The target was the flagellar protein FliJ from Aquisalimonas.

Target sequence: MSRLKRLQTVEGVMGDKADRAAREFGRVQEQLQQEQQRLEQLQQFRAEYQGRLTGDASEPMDAFRLRDFNAFILRIDAAIEQQRGQIREVEQKLERARAQWNEERTRADALGKVVDQERQTEARREQKREQSQADELAARMFAHRRNRP

Starting binder sequence: SSPSEEKQEIYELLHRLLRKLFRLIMKIRGDGDPSEVAREVFDMVMEAKRRLREFGNDEDALEVLEKIEDALEKGMDADEIFELMAELFDVIVS

This is the structural model for those sequences.
Amino acid sequence: MSRLKRLQTVEGVMGDKADRAAREFGRVQEQLQQEQQRLEQLQQFRAEYQGRLTGDASEPMDAFRLRDFNAFILRIDAAIEQQRGQIREVEQKLERARAQWNEERTRADALGKVVDQERQTEARREQKREQSQADELAARMFAHRRNRP
Amino acid sequence: SSPSEEKQEIYELLHRLLRKLFRLIMKIRGDGDPSEVAREVFDMVMEAKRRLREFGNDEDALEVLEKIEDALEKGMDADEIFELMAELFDVIVS
């Protein structure tokens, strides 16, 4: 197996690795978007819940019912803080996935340049061999002609 | 859709249901007619149950949804529905 063929095989493997890293980055981006949407849903519920409790111009709620509703708002707020923590964790995961993709892409690009250089080298070697064969043939034909009486 | 997109769509549906349950509670305790909101809650419960059974992986959510269905059929007691809304919230955030 030639050096060019060996390098082309590694180029394919590295390209596949870069592609997988790109897909992982995209997957984590989608995860972050979903976690952000979950926070927005909790915040919307909290806002609607608080707005109805204050009632704007509504009659005051019974003291027992107000206590139950206020206790539940604390559970909503706890869930919001937990979700913010989850978002921070996914943001860190996204940065690691971005870094991995950049690294794999850089390696694949660098290998591609090495493959291109070897391709050019092989092309020059082949052209040199063909010229040498043509020159030798011409020399033999010229020498054969001169030896003929 | 992808499994991740389906899970997110179910989550959004359960959150919409959560808000509808709260609105139903306020209608029952207030002077309004709860009938339209109750029908909307019932339809959302049935859709959520269908999607969860198809997706196949949340028995806790299905149990709460069945309790909500029963509460709607048995006279829509506001305190019971509030407790079920809190249970649904716990399932959503777990």

All structures and outcomes described here are computed predictions, and none was measured in an experiment.

## Step 1: Positions 8 and 89

The binder substitutions Q8K + F89V ranked far lower than the starting design, the first parent, and no reliable complex was predicted. In helix 1, Q8 had hydrogen-bonded to target R38. In helix 4, F89 had rested against target L42, F45, F72, R75, I76 and A79. Valine probably underfilled this largely hydrophobic patch, while lysine may have been repelled by R38.

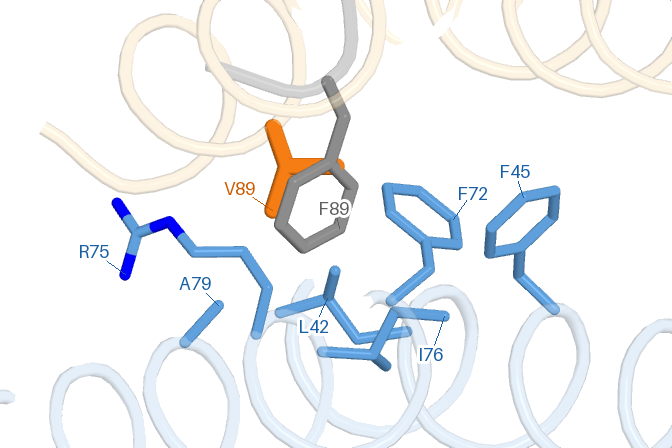
F89V beside target L42, F45, F72, R75, I76 and A79, with the old side chain gray, the new one orange and target residues blue. Dashes in these pictures mark polar contacts in a single prediction; the text follows the consensus of the predictions, so the two can differ.

## Step 2: Positions 11, 18 and 19

With Y11D + L18H + R19V, predicted binding was greatly reduced, leaving no dependable model of the complex. Binder Y11 had lain against target R38, L18 and R19 had touched target F45, and R19 had hydrogen-bonded to target Q41 and Q44. Valine cannot form those bonds, and polar histidine was plausibly a poorer partner for F45.

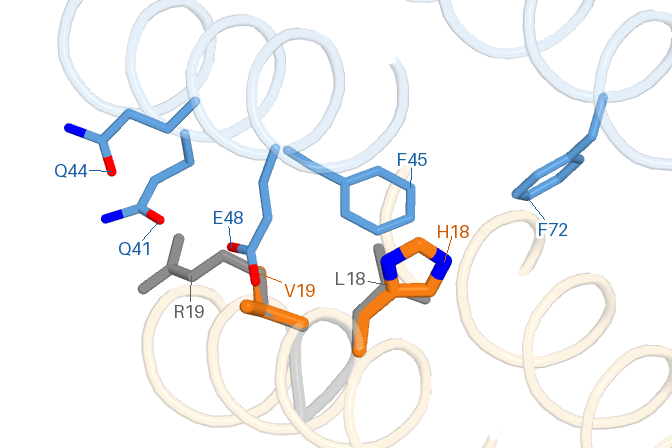
R19V and L18H laid onto the parent's pose, near target Q41, Q44, F45, E48 and F72.

## Step 3: Positions 15, 29 and 85

H15V + R29L + M85I ranked lower than the parent. Binder H15 had contacted target Q41 and L42, but the shorter valine only grazed Q41. L29 removed a positive charge near target R65 but lost contact with target F69, while I85 still met target F72. The lost packing may have outweighed any relief of repulsion.

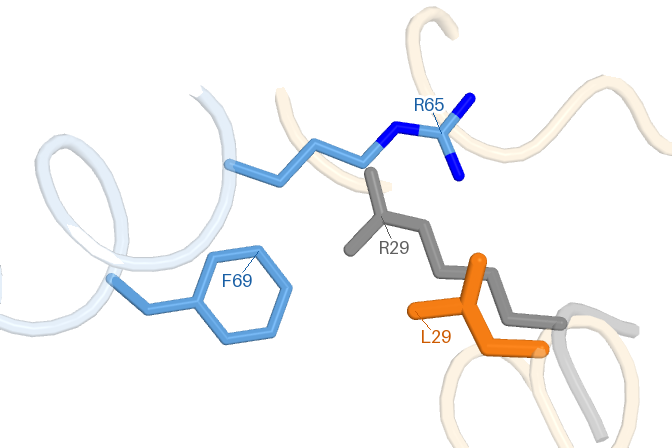
R29L beside target R65 and F69.

## Step 4: Positions 19, 79, 82 and 93

R19K + D79N + F82L + V93I was expected to be a much weaker binder and could not be placed reliably on the target. Neutral asparagine could not keep binder D79's salt bridge to target R65, and leucine offered less surface than F82 had presented to target D68, F69 and F72. Lysine might also have lost R19's hydrogen bonds, and isoleucine added bulk beside target A79.

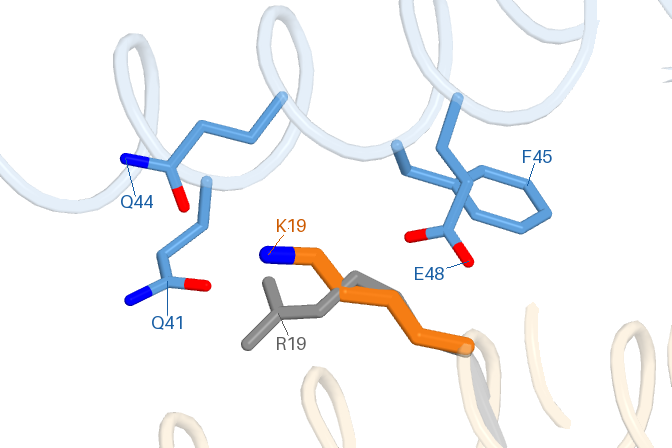
R19K laid onto the parent's pose, near target Q41, Q44, F45 and E48.

## Step 5: Positions 7, 11 and 90

K7N + Y11F + D90E left predicted binding essentially unchanged, and the parent was retained. Binder position 7 made no consistent target contact before or after. F11 lay against target R38 as tyrosine had, suggesting that the hydroxyl was dispensable, and E90 preserved the salt bridge to target R75. Binder F82 lost contact with target D68 at no evident cost.

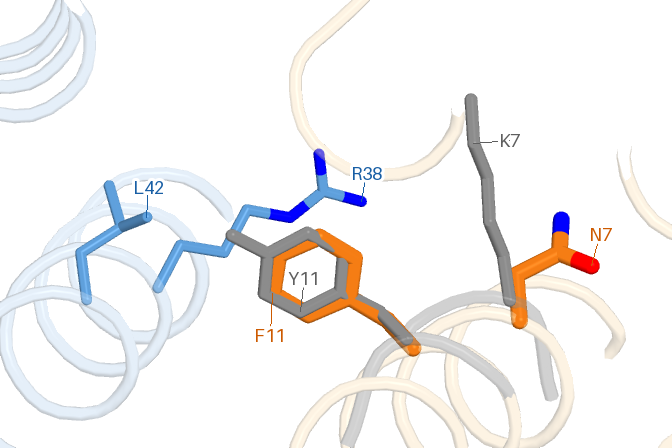
Y11F and K7N, shown with target R38 and L42.

## Step 6: Positions 12 and 86

E12T + A86Q ranked higher and became the new parent. Binder E12 had only brushed target Q37 and Q41, whereas threonine hydrogen-bonded to Q41. In helix 4, Q86 kept alanine's contact with target F72 and extended its amide to hydrogen-bond with target R75. Either new bond could have contributed, as both came without loss of packing at these positions.

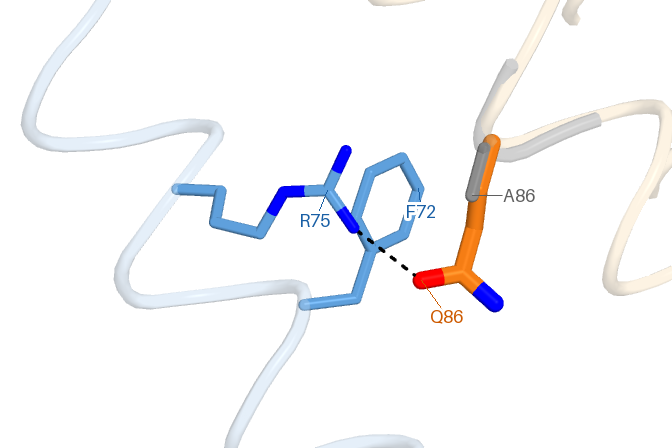
A86Q beside target F72 and R75.

## Step 7: Positions 8 and 93

Predicted binding fell sharply with Q8M + V93F. Binder M8 still touched target Q34 but lost the hydrogen bond that Q8 made to target Q37 in this parent. The bulky F93 met target R38 and L42 instead of A79. Hydrogen bonds from binder S4 and T12 also disappeared, as did H15's contact with target L42, suggesting that this end of the interface had been disturbed.

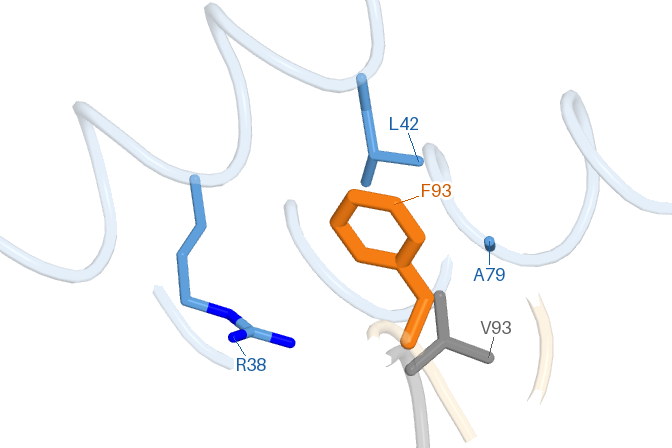
V93F with target R38, L42 and A79.

## Step 8: Positions 4, 23 and 86

S4I + R23Y + Q86F ranked far below the parent and yielded no trustworthy binding arrangement. Each substitution removed a polar partner: binder S4 had hydrogen-bonded to target Q34, R23 had formed a salt bridge with target E48, and Q86 had hydrogen-bonded to target R75. Added hydrophobic surface apparently did not compensate.

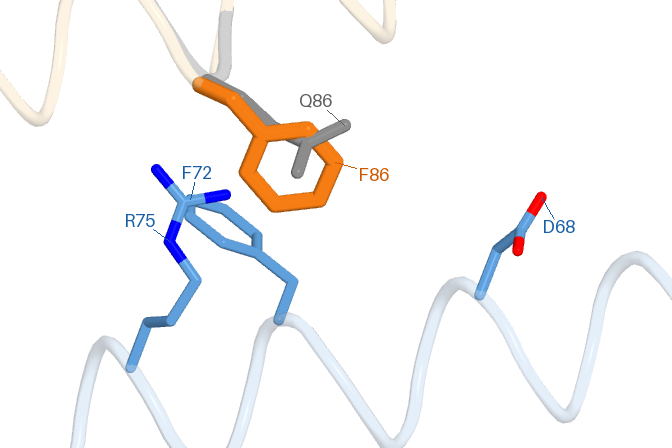
Q86F laid onto the parent's pose, near target D68, F72 and R75.

## Step 9: Positions 18 and 93

L18W + V93G was expected to bind much more weakly, and the binder adopted a different pose. W18 contacted target Q41 instead of F45, while G93 left target A79 and merely skimmed Q34. Tryptophan may have been too large for leucine's space, and glycine both removed a packing side chain and tends to destabilize helices.

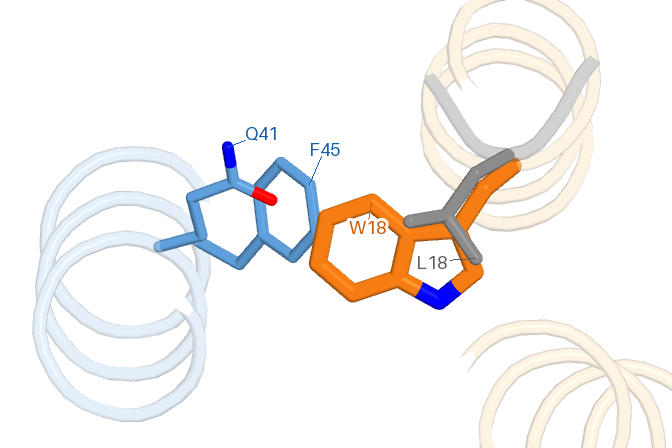
L18W with target Q41 and F45, the parent laid onto the new pose.

## Step 10: Positions 23, 82, 86 and 93

R23Y + F82I + Q86R + V93T greatly reduced predicted binding. Binder Y23 lost the salt bridge to target E48, and I82 made no consistent contact where phenylalanine had reached target D68 and F69. R86 gained a salt bridge to D68 but put positive charge beside target R75, probably an unfavorable exchange. T93 still touched target A79. Elsewhere, binder R19 and F22 lost contact with target F45 and F69, respectively.

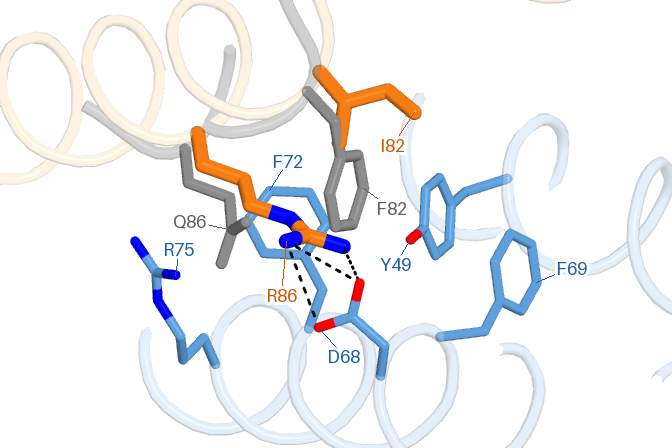
Q86R and F82I with target Y49, D68, F69, F72 and R75.

## Step 11: Positions 22, 26 and 29

F22L + M26W + R29I improved predicted binding, and all three were carried forward. Binder L22 kept contact with target E48, Y49 and R52 but gave up F69. The large W26 retained methionine's contacts with R52 and F69, reached target L53 and M61, and hydrogen-bonded to the R52 backbone. I29 removed the like charge beside target R65 and, along with binder I25, touched F69.

Leucine may have made room for tryptophan, though no variant separated their effects. The gain came despite binder R19 losing contact with target F45, and F89 with target R75.

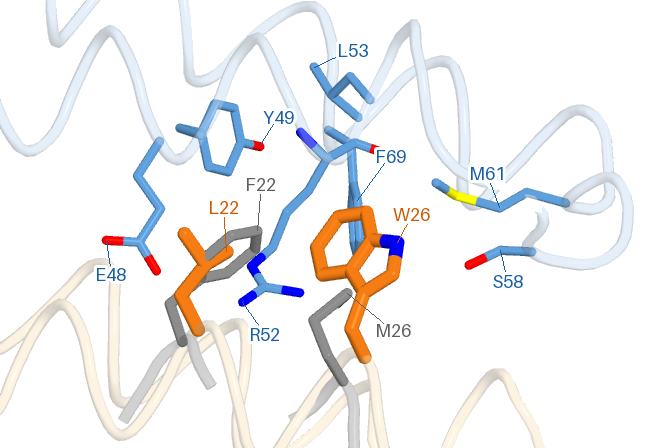
F22L and M26W with target E48, Y49, R52, L53, S58, M61 and F69.

## Step 12: Positions 11, 18, 86 and 89

Y11F + L18R + Q86S + F89L ranked far lower, with no credible complex predicted. Y11F had been tolerated in step 5, making the others likelier causes. Binder R18 would bring charge against target F45, S86 was probably too short to reach target R75, and L89 offered less surface to the hydrophobic patch.

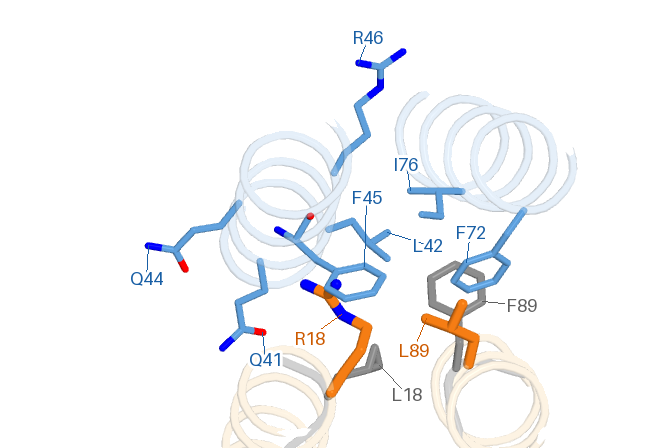
F89L and L18R laid onto the parent's pose, near target Q41, L42, Q44, F45, R46, F72 and I76.

## Step 13: Positions 5, 6, 15 and 71

E5Q + E6I + H15M + A71G was expected to be a stronger binder and replaced the parent. Binder Q5 gained a hydrogen bond to target E30, which glutamate would tend to repel. Flexible, nonpolar M15 kept histidine's contacts with target Q41 and L42 and also reached F45, a reach consistent with the short valine's poorer showing in step 3. Binder Q8 and T12 gained interactions with Q41. Positions 6 and 71 had no regular target contacts, so the interface did not reveal their contribution.

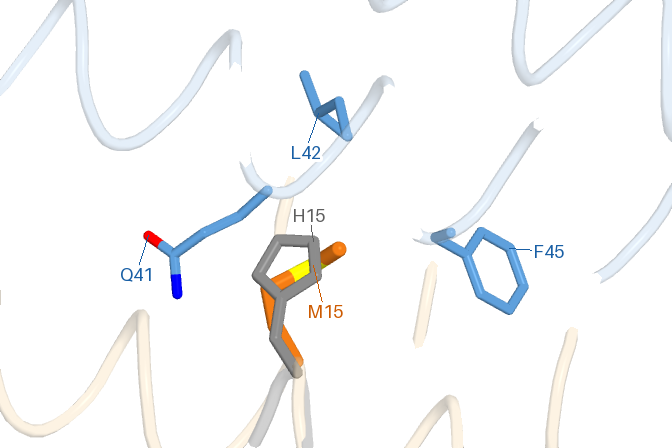
H15M beside target Q41, L42 and F45.

## Step 14: Positions 8, 82 and 89

Q8S + F82Y + F89K ranked much lower, and its placement on the target was uncertain. Serine was probably too short for binder Q8's hydrogen bonds to target R38 and Q41. Y82 added a hydroxyl where phenylalanine had nestled among target Y49, D68, F69 and F72. K89 would put charge into the hydrophobic patch, a plausibly severe penalty.

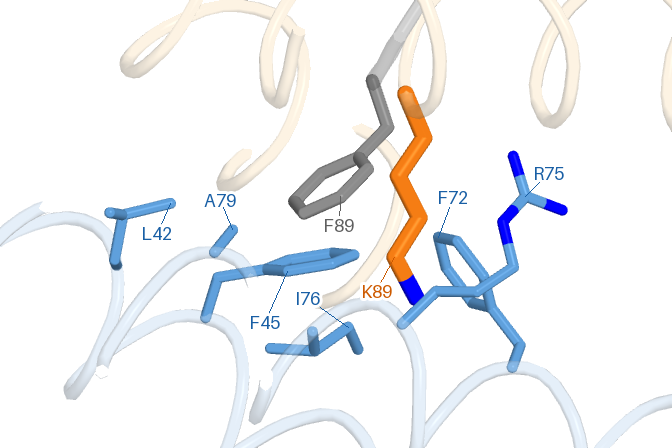
F89K laid onto the parent's pose, near target L42, F45, F72, R75, I76 and A79.

## Step 15: Positions 4, 18, 79 and 82

Predicted binding dropped steeply with S4T + L18E + D79E + F82M, and no convincing complex emerged. Binder T4 and E79 retained the chemistry needed for target Q34 and R65, though with altered geometry. More likely causes were the charge of E18 against target F45 and the loss of F82's ring from its aromatic surroundings.

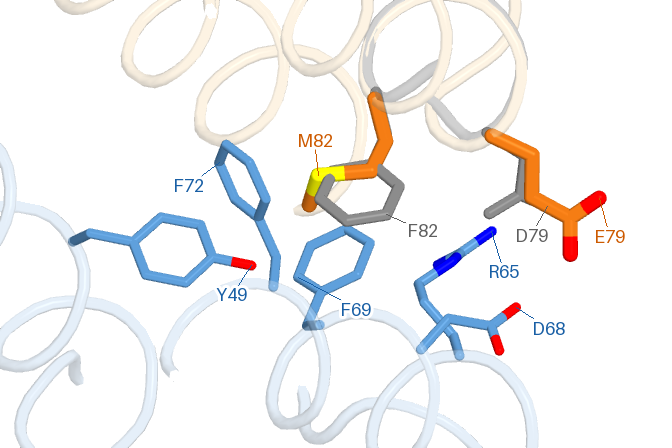
F82M and D79E laid onto the parent's pose, near target Y49, R65, D68, F69 and F72.

## What the target wants from a binder

The best design came from step 13 and combined E5Q + E6I + E12T + H15M + F22L + M26W + R29I + A71G + A86Q. It ranked far higher than the start, with a confidently predicted interface.

Final binder sequence: SSPSQIKQEIYTLLMRLLRKLLRLIWKIIGDGDPSEVAREVFDMVMEAKRRLREFGNDEDALEVLEKIEDGLEKGMDADEIFELMQELFDVIVS

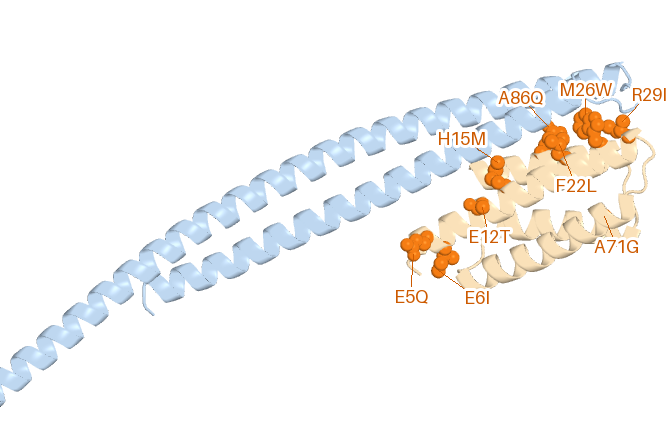
The whole final complex, with the target pale blue, the binder pale orange and side chains that differ from the start as orange spheres.

The predictions favored a hydrophobic center built from binder helices 1 and 4. M15, L18, M85 and F89 surrounded target F45, while F82, M85 and F89 covered target F72. Nearby, L22 met target Y49, and I25, W26 and I29 met target F69. Small, nonpolar V93 suited target A79, and an aromatic ring at position 11 suited target R38.

Around this center, the models favored neutral hydrogen-bonding side chains at binder positions 4, 5, 8, 12 and 86, facing target E30, Q34, R38, Q41 and R75. Complementary charges completed the rim: binder R19 and R23 paired with target E48, D79 with target R65, and D90 with target R75.

The predictions argued against charge at binder positions 18 and 89, positive charge facing target R65 or R75, and hydrophobic replacements for the rim's hydrogen-bonding residues. Every variant that replaced L18, F82, F89 or V93 ranked far lower, although each carried other substitutions, so the case for keeping them rested on a recurring pattern rather than on isolated tests.